The binder covers a patch of the Pseudomonas antirestriction protein ArdR where a short stretch of strand is flanked by loops and a small helical turn. The patch mixes aromatic side chains, charges of both signs and backbone groups available for hydrogen bonding.

Target sequence: MQHSISDLRMIAREWRKKNEEQTGGIVCIWERSAFCWKNELRDPNHERPGVYAVLEDGQVFIAEGGDYSNGAKQWVEVAPAANKNPA

Starting design, a 66-residue minibinder: MTLQEAIEITRNIKNDFKYAIYSHKYQMEDGGLKKLSKEEAQIILDILIIKHKRMEKLLKALKALQ

Here is the predicted structure of the unmutated complex.
Amino acid sequence: MQHSISDLRMIAREWRKKNEEQTGGIVCIWERSAFCWKNELRDPNHERPGVYAVLEDGQVFIAEGGDYSNGAKQWVEVAPAANKNPA
Amino acid sequence: MTLQEAIEITRNIKNDFKYAIYSHKYQMEDGGLKKLSKEEAQIILDILIIKHKRMEKLLKALKALQ
């Protein structure tokens, strides 16, 4: 299933609206479901390959490499921060 | 369904529980489960661990049939 960057940002934004206490960090998305929040981008091997992480500023990473049994090898940027505030 | 297909499906479900355990632990540690009491969060974690162990046993049993 393909996911556009704008869809991922929308899913994360909706999650954050329902969870306003969680500022910063990353919203983890599998397929079209936000399933987890972490306070920072870390431990790619604790995610299956293909999980997206969306930061509060709109930057998007994907868990890349590895396999379903061992988790991913690295987080790779697939979209920069959205130019809403800093640039 | 072939035995190999059943093994692959079971392995994927087992891994799904493993990842759910990681995610739940992160949210317990980072404060991401604001709508749950500490006790409720622990009960959910315990259930995930039990289900993961059950899938591990099933996977071993299926592999023994190869």

All structures and mutation effects described here come from computational prediction, and none is measured.

The starting design lays its first helix across the patch. Binder N12, N15, D16, K18 and Y19 gather around the target loop carrying Y68 and S69. Further along, binder Y22, S23, Y26, Q27 and D30 meet target H46, the strand from F35 to K38 and the loop that follows it. Beyond the helix, a binder loop reaches target E21 and Q22. Each round mutates the incumbent, meaning the best design so far, and is judged against it.

Round 1 combines Y26->F and Q27->R. Binder Y26 rests against target K38, R42, D43 and H46, hydrogen bonding to the last two, while binder Q27 touches target C36 and bonds to the backbone of W37. The pair is predicted to weaken binding severely. No reliable bound arrangement emerges. Losing the tyrosine hydroxyl or bringing a positive charge near target K38 could be responsible, but the two effects cannot be separated.

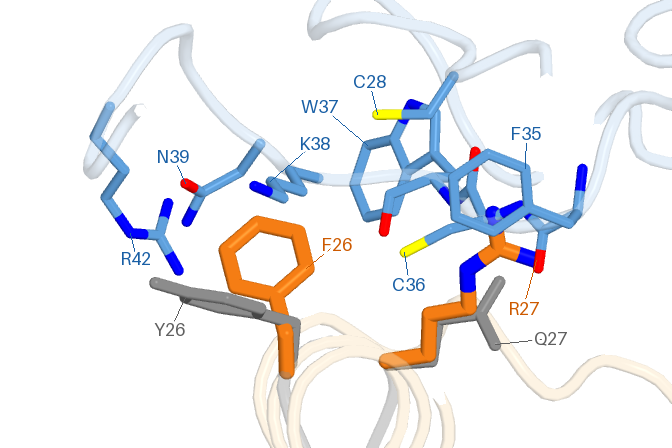
Y26->F and Q27->R laid onto the earlier design's pose, with old side chains gray, new ones orange and target residues, including C36, W37, K38 and R42, blue. The close-ups each come from a single predicted structure, whose polar contacts are dashed; a bond that most other predictions lack is treated as absent in the text.

Round 2 makes N12->E, replacing an asparagine that lies against target Y68. The mutation is expected to hurt. Glutamate only grazes the ring, and binder K34 loses its distant contact with target E21. A carboxylate may prefer water to this aromatic surface.

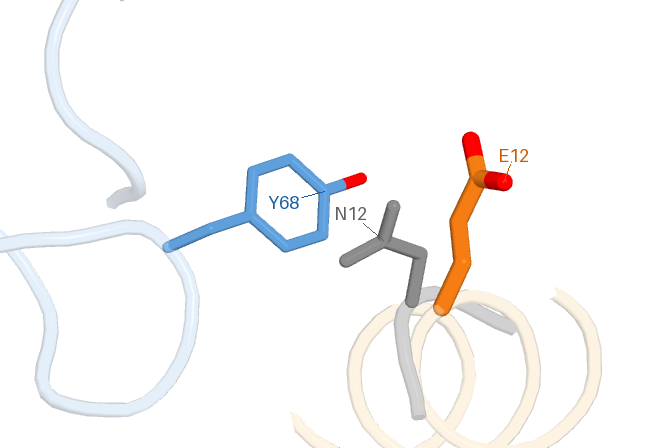
N12->E beside target Y68.

In round 3, N15->Y changes a residue that touches target Y68 and hydrogen bonds to S69. The calculation disfavors it. Tyrosine contacts both target residues but makes no hydrogen bond, which suggests that the added bulk does not repay the lost polar interaction.

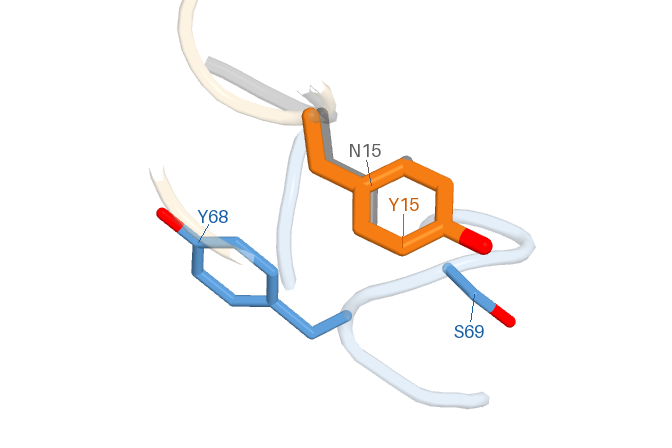
N15->Y with target Y68 and S69.

Round 4 tries N12->L, again at the asparagine resting on target Y68. Predicted binding is essentially unchanged, and the starting design remains the incumbent. Leucine keeps the contact with the ring, so a neutral amide and a similarly sized hydrocarbon seem to serve about equally.

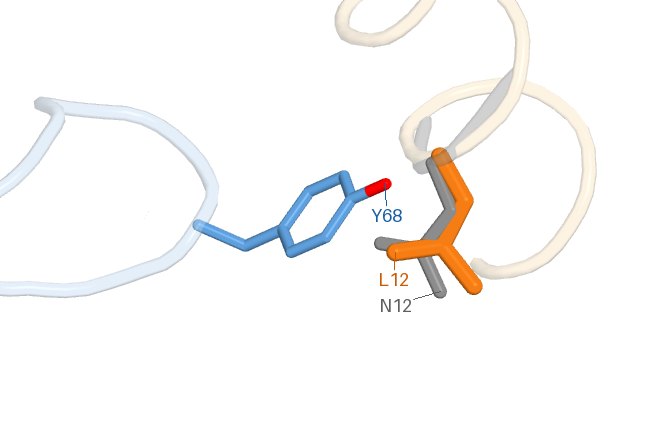
N12->L next to target Y68.

Round 5 introduces S23->E where a small serine sits against target C36. This is predicted to impair binding. Glutamate reaches target F35 as well as C36, but comes close to the negative charge of E47. Binder D16 loses its salt bridge to target R48, and binder Q27 loses its hold on target C36 and W37. Repulsion and extra length plausibly unsettle the helix on both sides of the mutation.

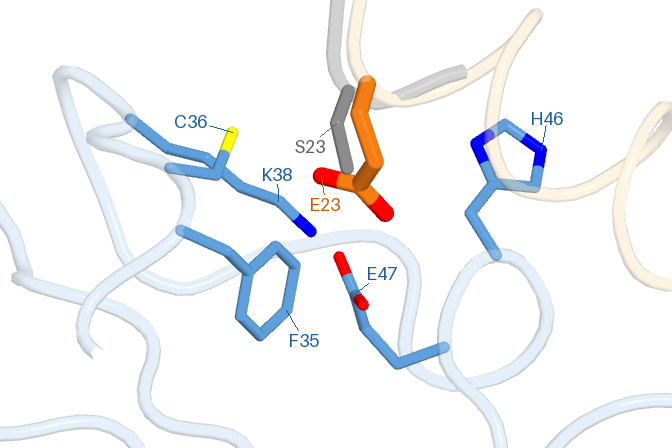
S23->E among target F35, C36, K38, H46 and E47.

Round 6 pairs D16->L with Y22->N. Binder D16 forms a salt bridge with target R48 and both touches and hydrogen bonds to Y68, while binder Y22 leans on target H46. Together the mutations are expected to reduce affinity sharply. The variant cannot be placed on the target with confidence. Leucine can make neither of the aspartate's polar interactions, a likely cost, although this round does not isolate it.

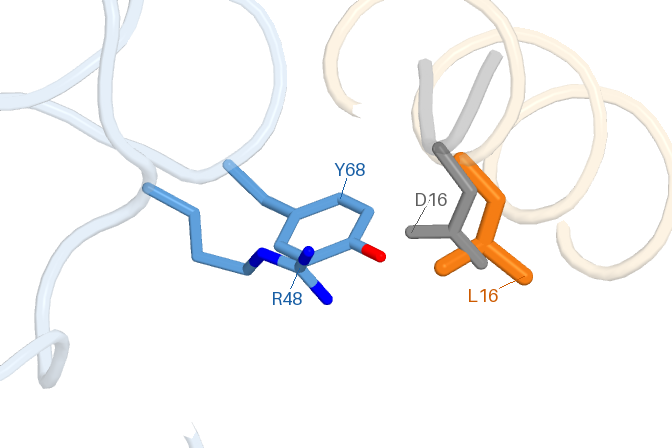
D16->L with target R48 and Y68.

Round 7 brings K18->M and S23->N. The binder lysine donates a hydrogen bond to the backbone of target S69, and the serine contacts target C36. The combination is strongly disfavored by the calculation, which finds no dependable pose. Methionine lacks the lysine's donor group and asparagine needs more room than serine, so either could contribute.

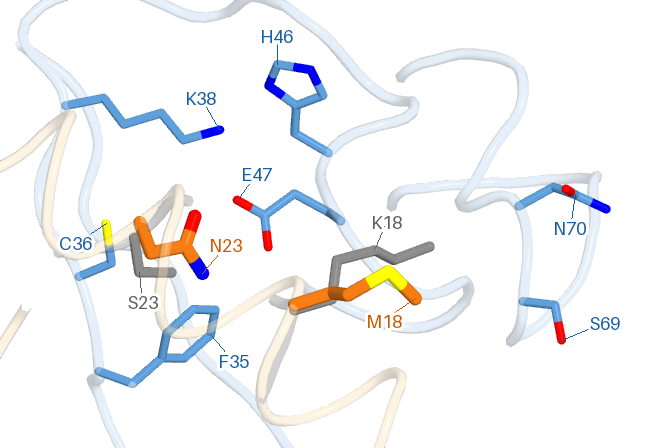
K18->M and S23->N overlaid on the earlier design's pose, with target residues including F35, C36, S69 and N70.

Round 8 makes K34->P in the loop after the binder's first helix, where lysine touches target E21. The mutation is predicted to strengthen binding, and the variant becomes the incumbent. Proline lies against both target E21 and Q22. Its ring restricts the backbone, which may hold the loop in a shape suited to this edge of the site.

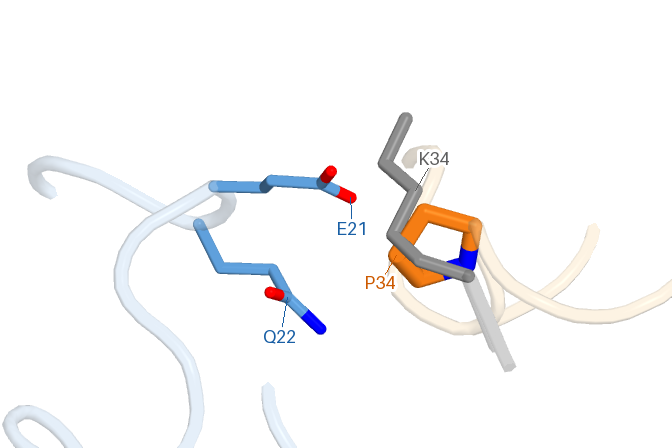
K34->P beside target E21 and Q22.

In round 9, Q4->K alters a residue near the binder's amino terminus that has no lasting contact with the target. The calculation is indifferent to it, and it is not kept. Lysine also finds no steady partner, as might be expected so far from the interface.

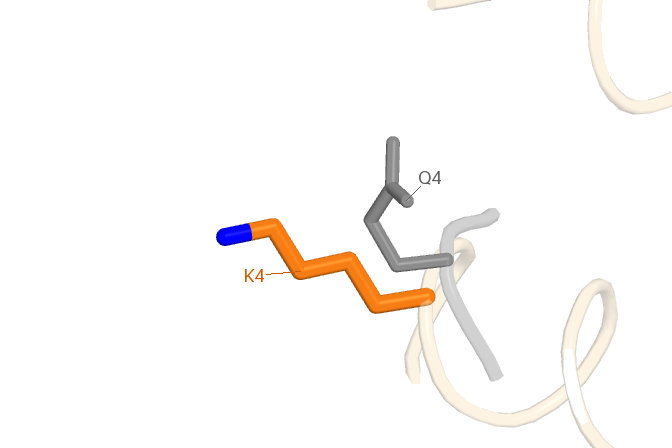
Q4->K, with no target residue near enough to be drawn.

Round 10 tests S23->L on a serine that, in the incumbent, nestles against target F35 and C36. It is predicted to impair binding badly, and no trustworthy complex results. Leucine would ordinarily suit such nonpolar neighbors, so the likely problem is size, which would also fit the glutamate and asparagine variants.

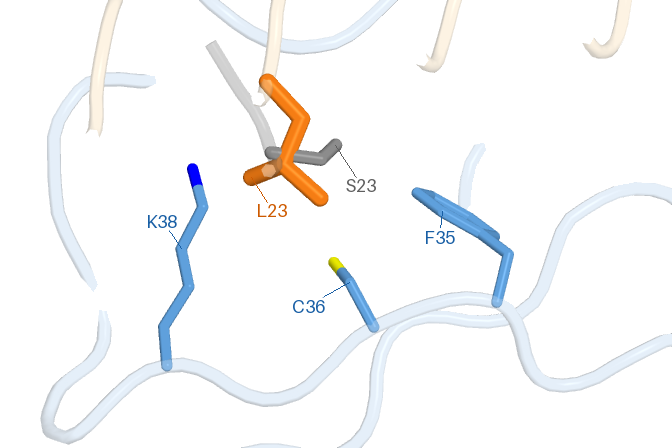
S23->L with target F35, C36 and K38.

Round 11 makes Y19->Q. This binder tyrosine contacts target H46, E47, R48, Y68 and G71, and hydrogen bonds to the backbone of the last two. The change is expected to hurt greatly. The binder's position becomes uncertain, probably because glutamine has neither the broad ring nor the reach needed to bridge these two segments of the target.

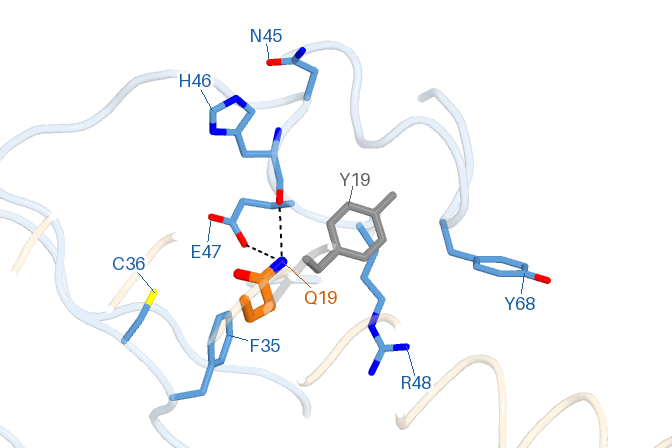
Y19->Q among target residues including H46, E47, R48 and Y68.

Round 12 joins R11->I to S23->P. Binder R11 just brushes target S69, and binder S23 sits on target F35 and C36. The pair is predicted to weaken binding by a wide margin. Both new residues keep the old contacts, yet the bridge from binder D16 to target R48 disappears, binder Y19 leaves target G71, and binder Y26 leaves target H46. Proline lacks the backbone NH that a helix relies on and may distort this one, though a contribution from the isoleucine cannot be excluded.

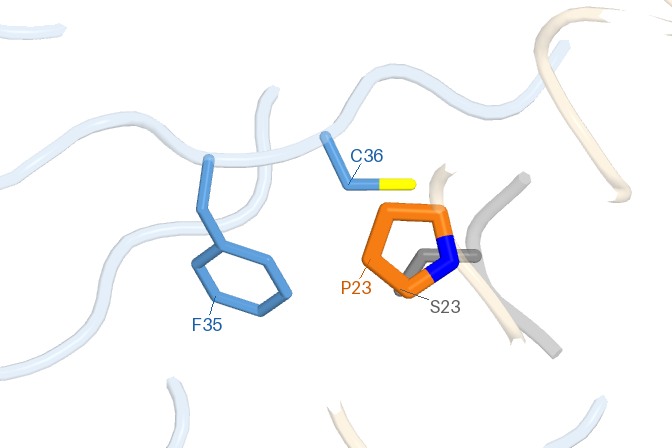
S23->P against target F35 and C36.

Round 13 combines N15->Y and D16->Q. Both original residues touch target Y68; the asparagine also bonds to target S69, and the aspartate to target Y68 and R48. The variant is expected to reduce affinity. Tyrosine again meets target Y68 and S69 without a hydrogen bond, glutamine only skims R48 and Y68, and binder Y19 loses its packing against target Y68 and G71. Losing the salt bridge probably costs something, but N15->Y is already disfavored alone, so the glutamine's share is unclear.

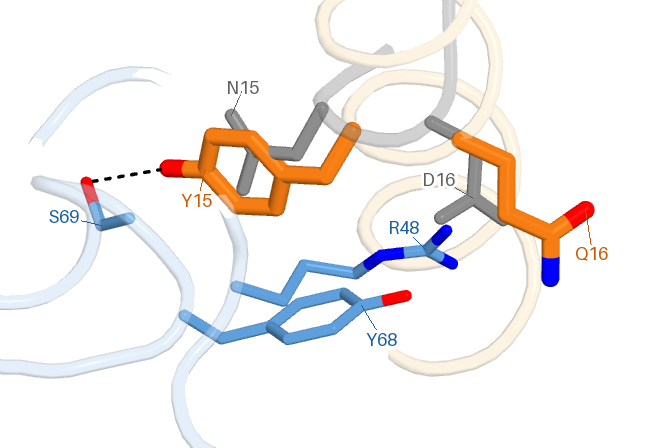
N15->Y and D16->Q with target R48, Y68 and S69.

Round 14 introduces A6->L and N12->Y. Binder A6 has no steady partner on the target, and binder N12 now makes only glancing contact with target Y68. The calculation favors the pair, and both mutations pass into the incumbent. Tyrosine settles against target Y68, while leucine stays clear of the target. Contact between the rings is one possible cause and an effect of leucine within the binder is another; neither is isolated here.

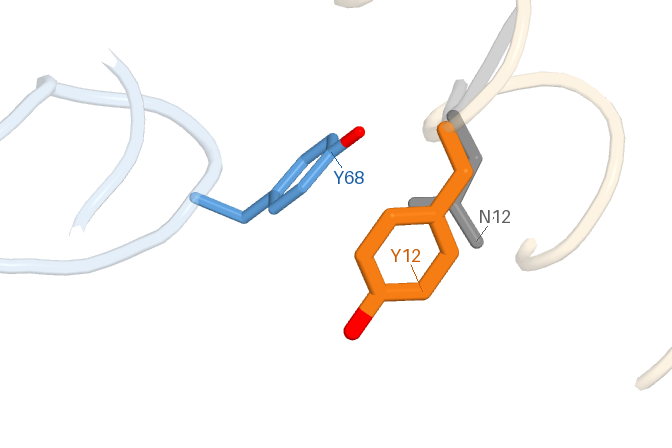
N12->Y alongside target Y68.

In round 15, Y26->D replaces the tyrosine that spans target K38, R42, D43 and H46 and hydrogen bonds to D43 and H46. The mutation is predicted to improve binding and is carried forward. Aspartate lies against target K38, forms a salt bridge with it and still hydrogen bonds to H46. That pairing apparently outweighs both the lost ring and the nearby negative charges of target D43 and E47. The phenylalanine of round 1 could offer neither polar interaction.

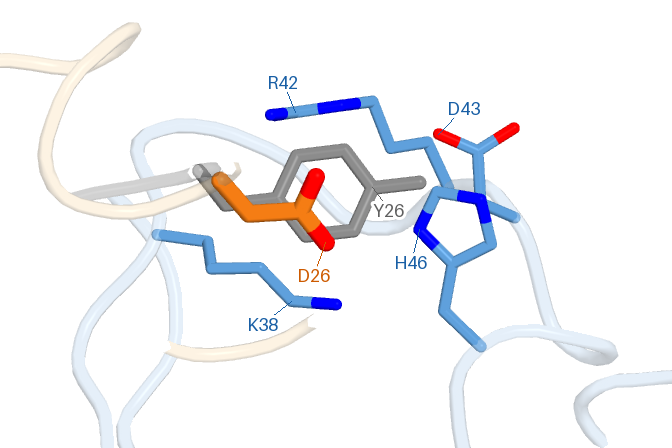
Y26->D among target K38, R42, D43 and H46.

Round 16 tries Y12->M on the tyrosine lying against target Y68. No appreciable change in affinity is expected, so the tyrosine stays. Methionine hardly reaches the target ring. The contacts do not explain why this costs so little, and the result cautions against crediting round 14 to aromatic packing alone.

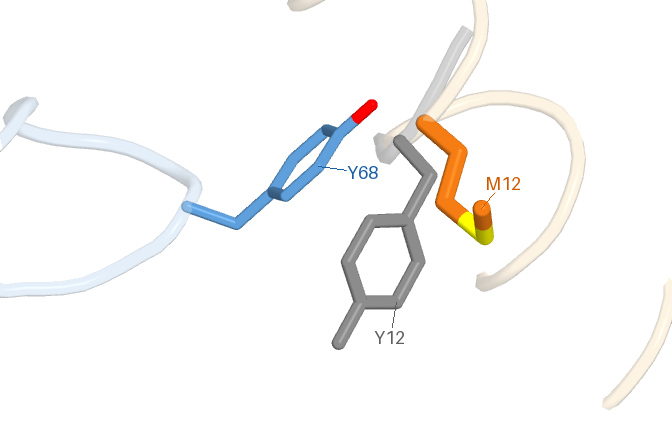
Y12->M near target Y68.

Round 17 makes D30->W. This binder aspartate touches target N39, hydrogen bonds to its side chain and backbone, and forms a salt bridge with R42. The substitution is predicted to weaken binding. Tryptophan covers target N39 and R42 without any of those bonds, and binder D26 also loses its bonds to target K38 and H46. This region appears to value matched charges and hydrogen bonds above added surface.

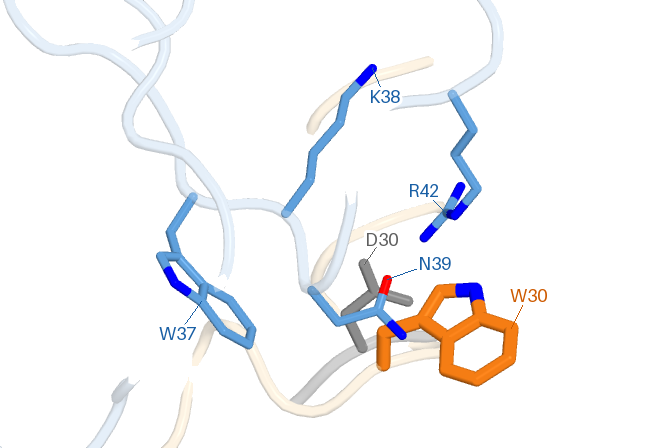
D30->W with target W37, K38, N39 and R42.

Round 18 tests Q27->F at the glutamine that contacts target C36 and hydrogen bonds to the backbone of W37. It is heavily disfavored by the calculation. Phenylalanine nevertheless touches target W15, F35, C36 and W37, and binder D30 gains contact with target W37 and K38. The backbone bond to target Q22 also shifts from binder G32 to G31. The extra packing probably cannot replace the hydrogen bond to the strand, and loss of the same glutamine may have contributed in round 1.

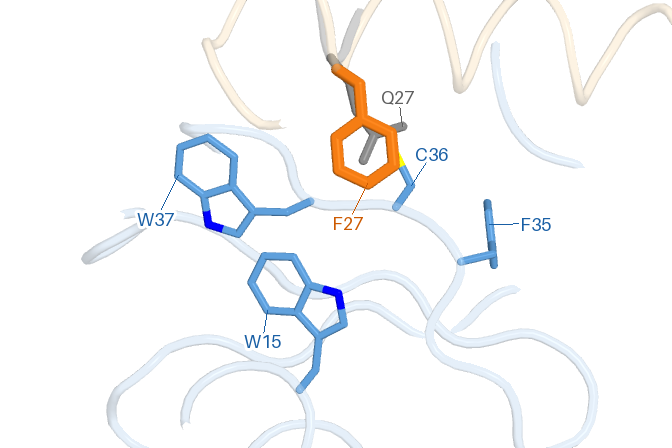
Q27->F among target W15, F35, C36 and W37.

Round 19 pairs N15->L with Y22->N. Binder N15 touches target Y68 and bonds to S69, and binder Y22 rests on target H46. Predicted binding stays about level, and the incumbent is retained. Leucine contacts target Y68 and S69, while the new asparagine touches target H46 and bonds to its backbone. Binder R11 picks up a hydrogen bond to target S69, and binder D30 a contact with target K38. These gains may offset the losses. That Y22->N is tolerated here points toward D16->L as the main liability in round 6.

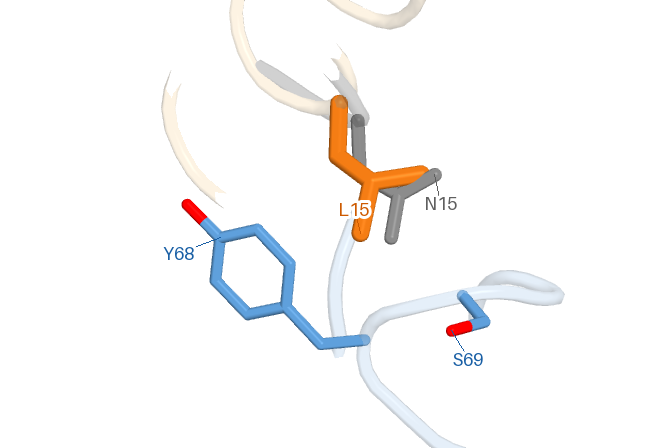
N15->L with target Y68 and S69.

The best design overall is the incumbent from round 15, carrying A6->L, N12->Y, Y26->D and K34->P. It is predicted to bind far better than the starting design, and its interface is modelled with confidence.

Final sequence: MTLQELIEITRYIKNDFKYAIYSHKDQMEDGGLPKLSKEEAQIILDILIIKHKRMEKLLKALKALQ

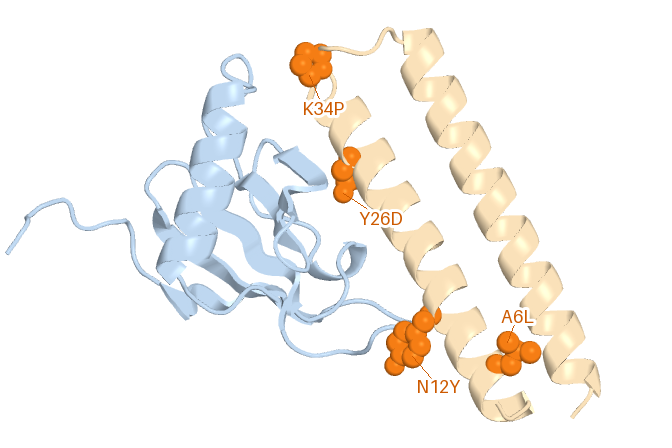
The whole final complex, with the target pale blue, the binder pale orange and the side chains that differ from the start as orange spheres.

Against this surface of ArdR, the predictions favor an unbroken helix with an aromatic anchor and well-placed polar groups. The anchor is a tyrosine at binder position 19, set between target H46 to R48 and the Y68 loop. Position 23 does best as a small serine against target C36, and position 27 as a glutamine that bonds to the backbone of target W37. Acidic side chains match the target's basic ones: binder D16 pairs with target R48, binder D26 with target K38, and binder E29 and D30 with target R42. Proline is favored at binder position 34, beside target Q22.

The calculation allows more freedom at binder position 12, which accepts several uncharged side chains, and at positions 15 and 22, which tolerate leucine and asparagine when introduced together. It argues against glutamate at 12, tyrosine at 15, a larger residue or proline at 23, giving up the tyrosine at 19, and trading the polar bonds at 16, 27 or 30 for hydrophobic bulk, even where that bulk touches more of the target.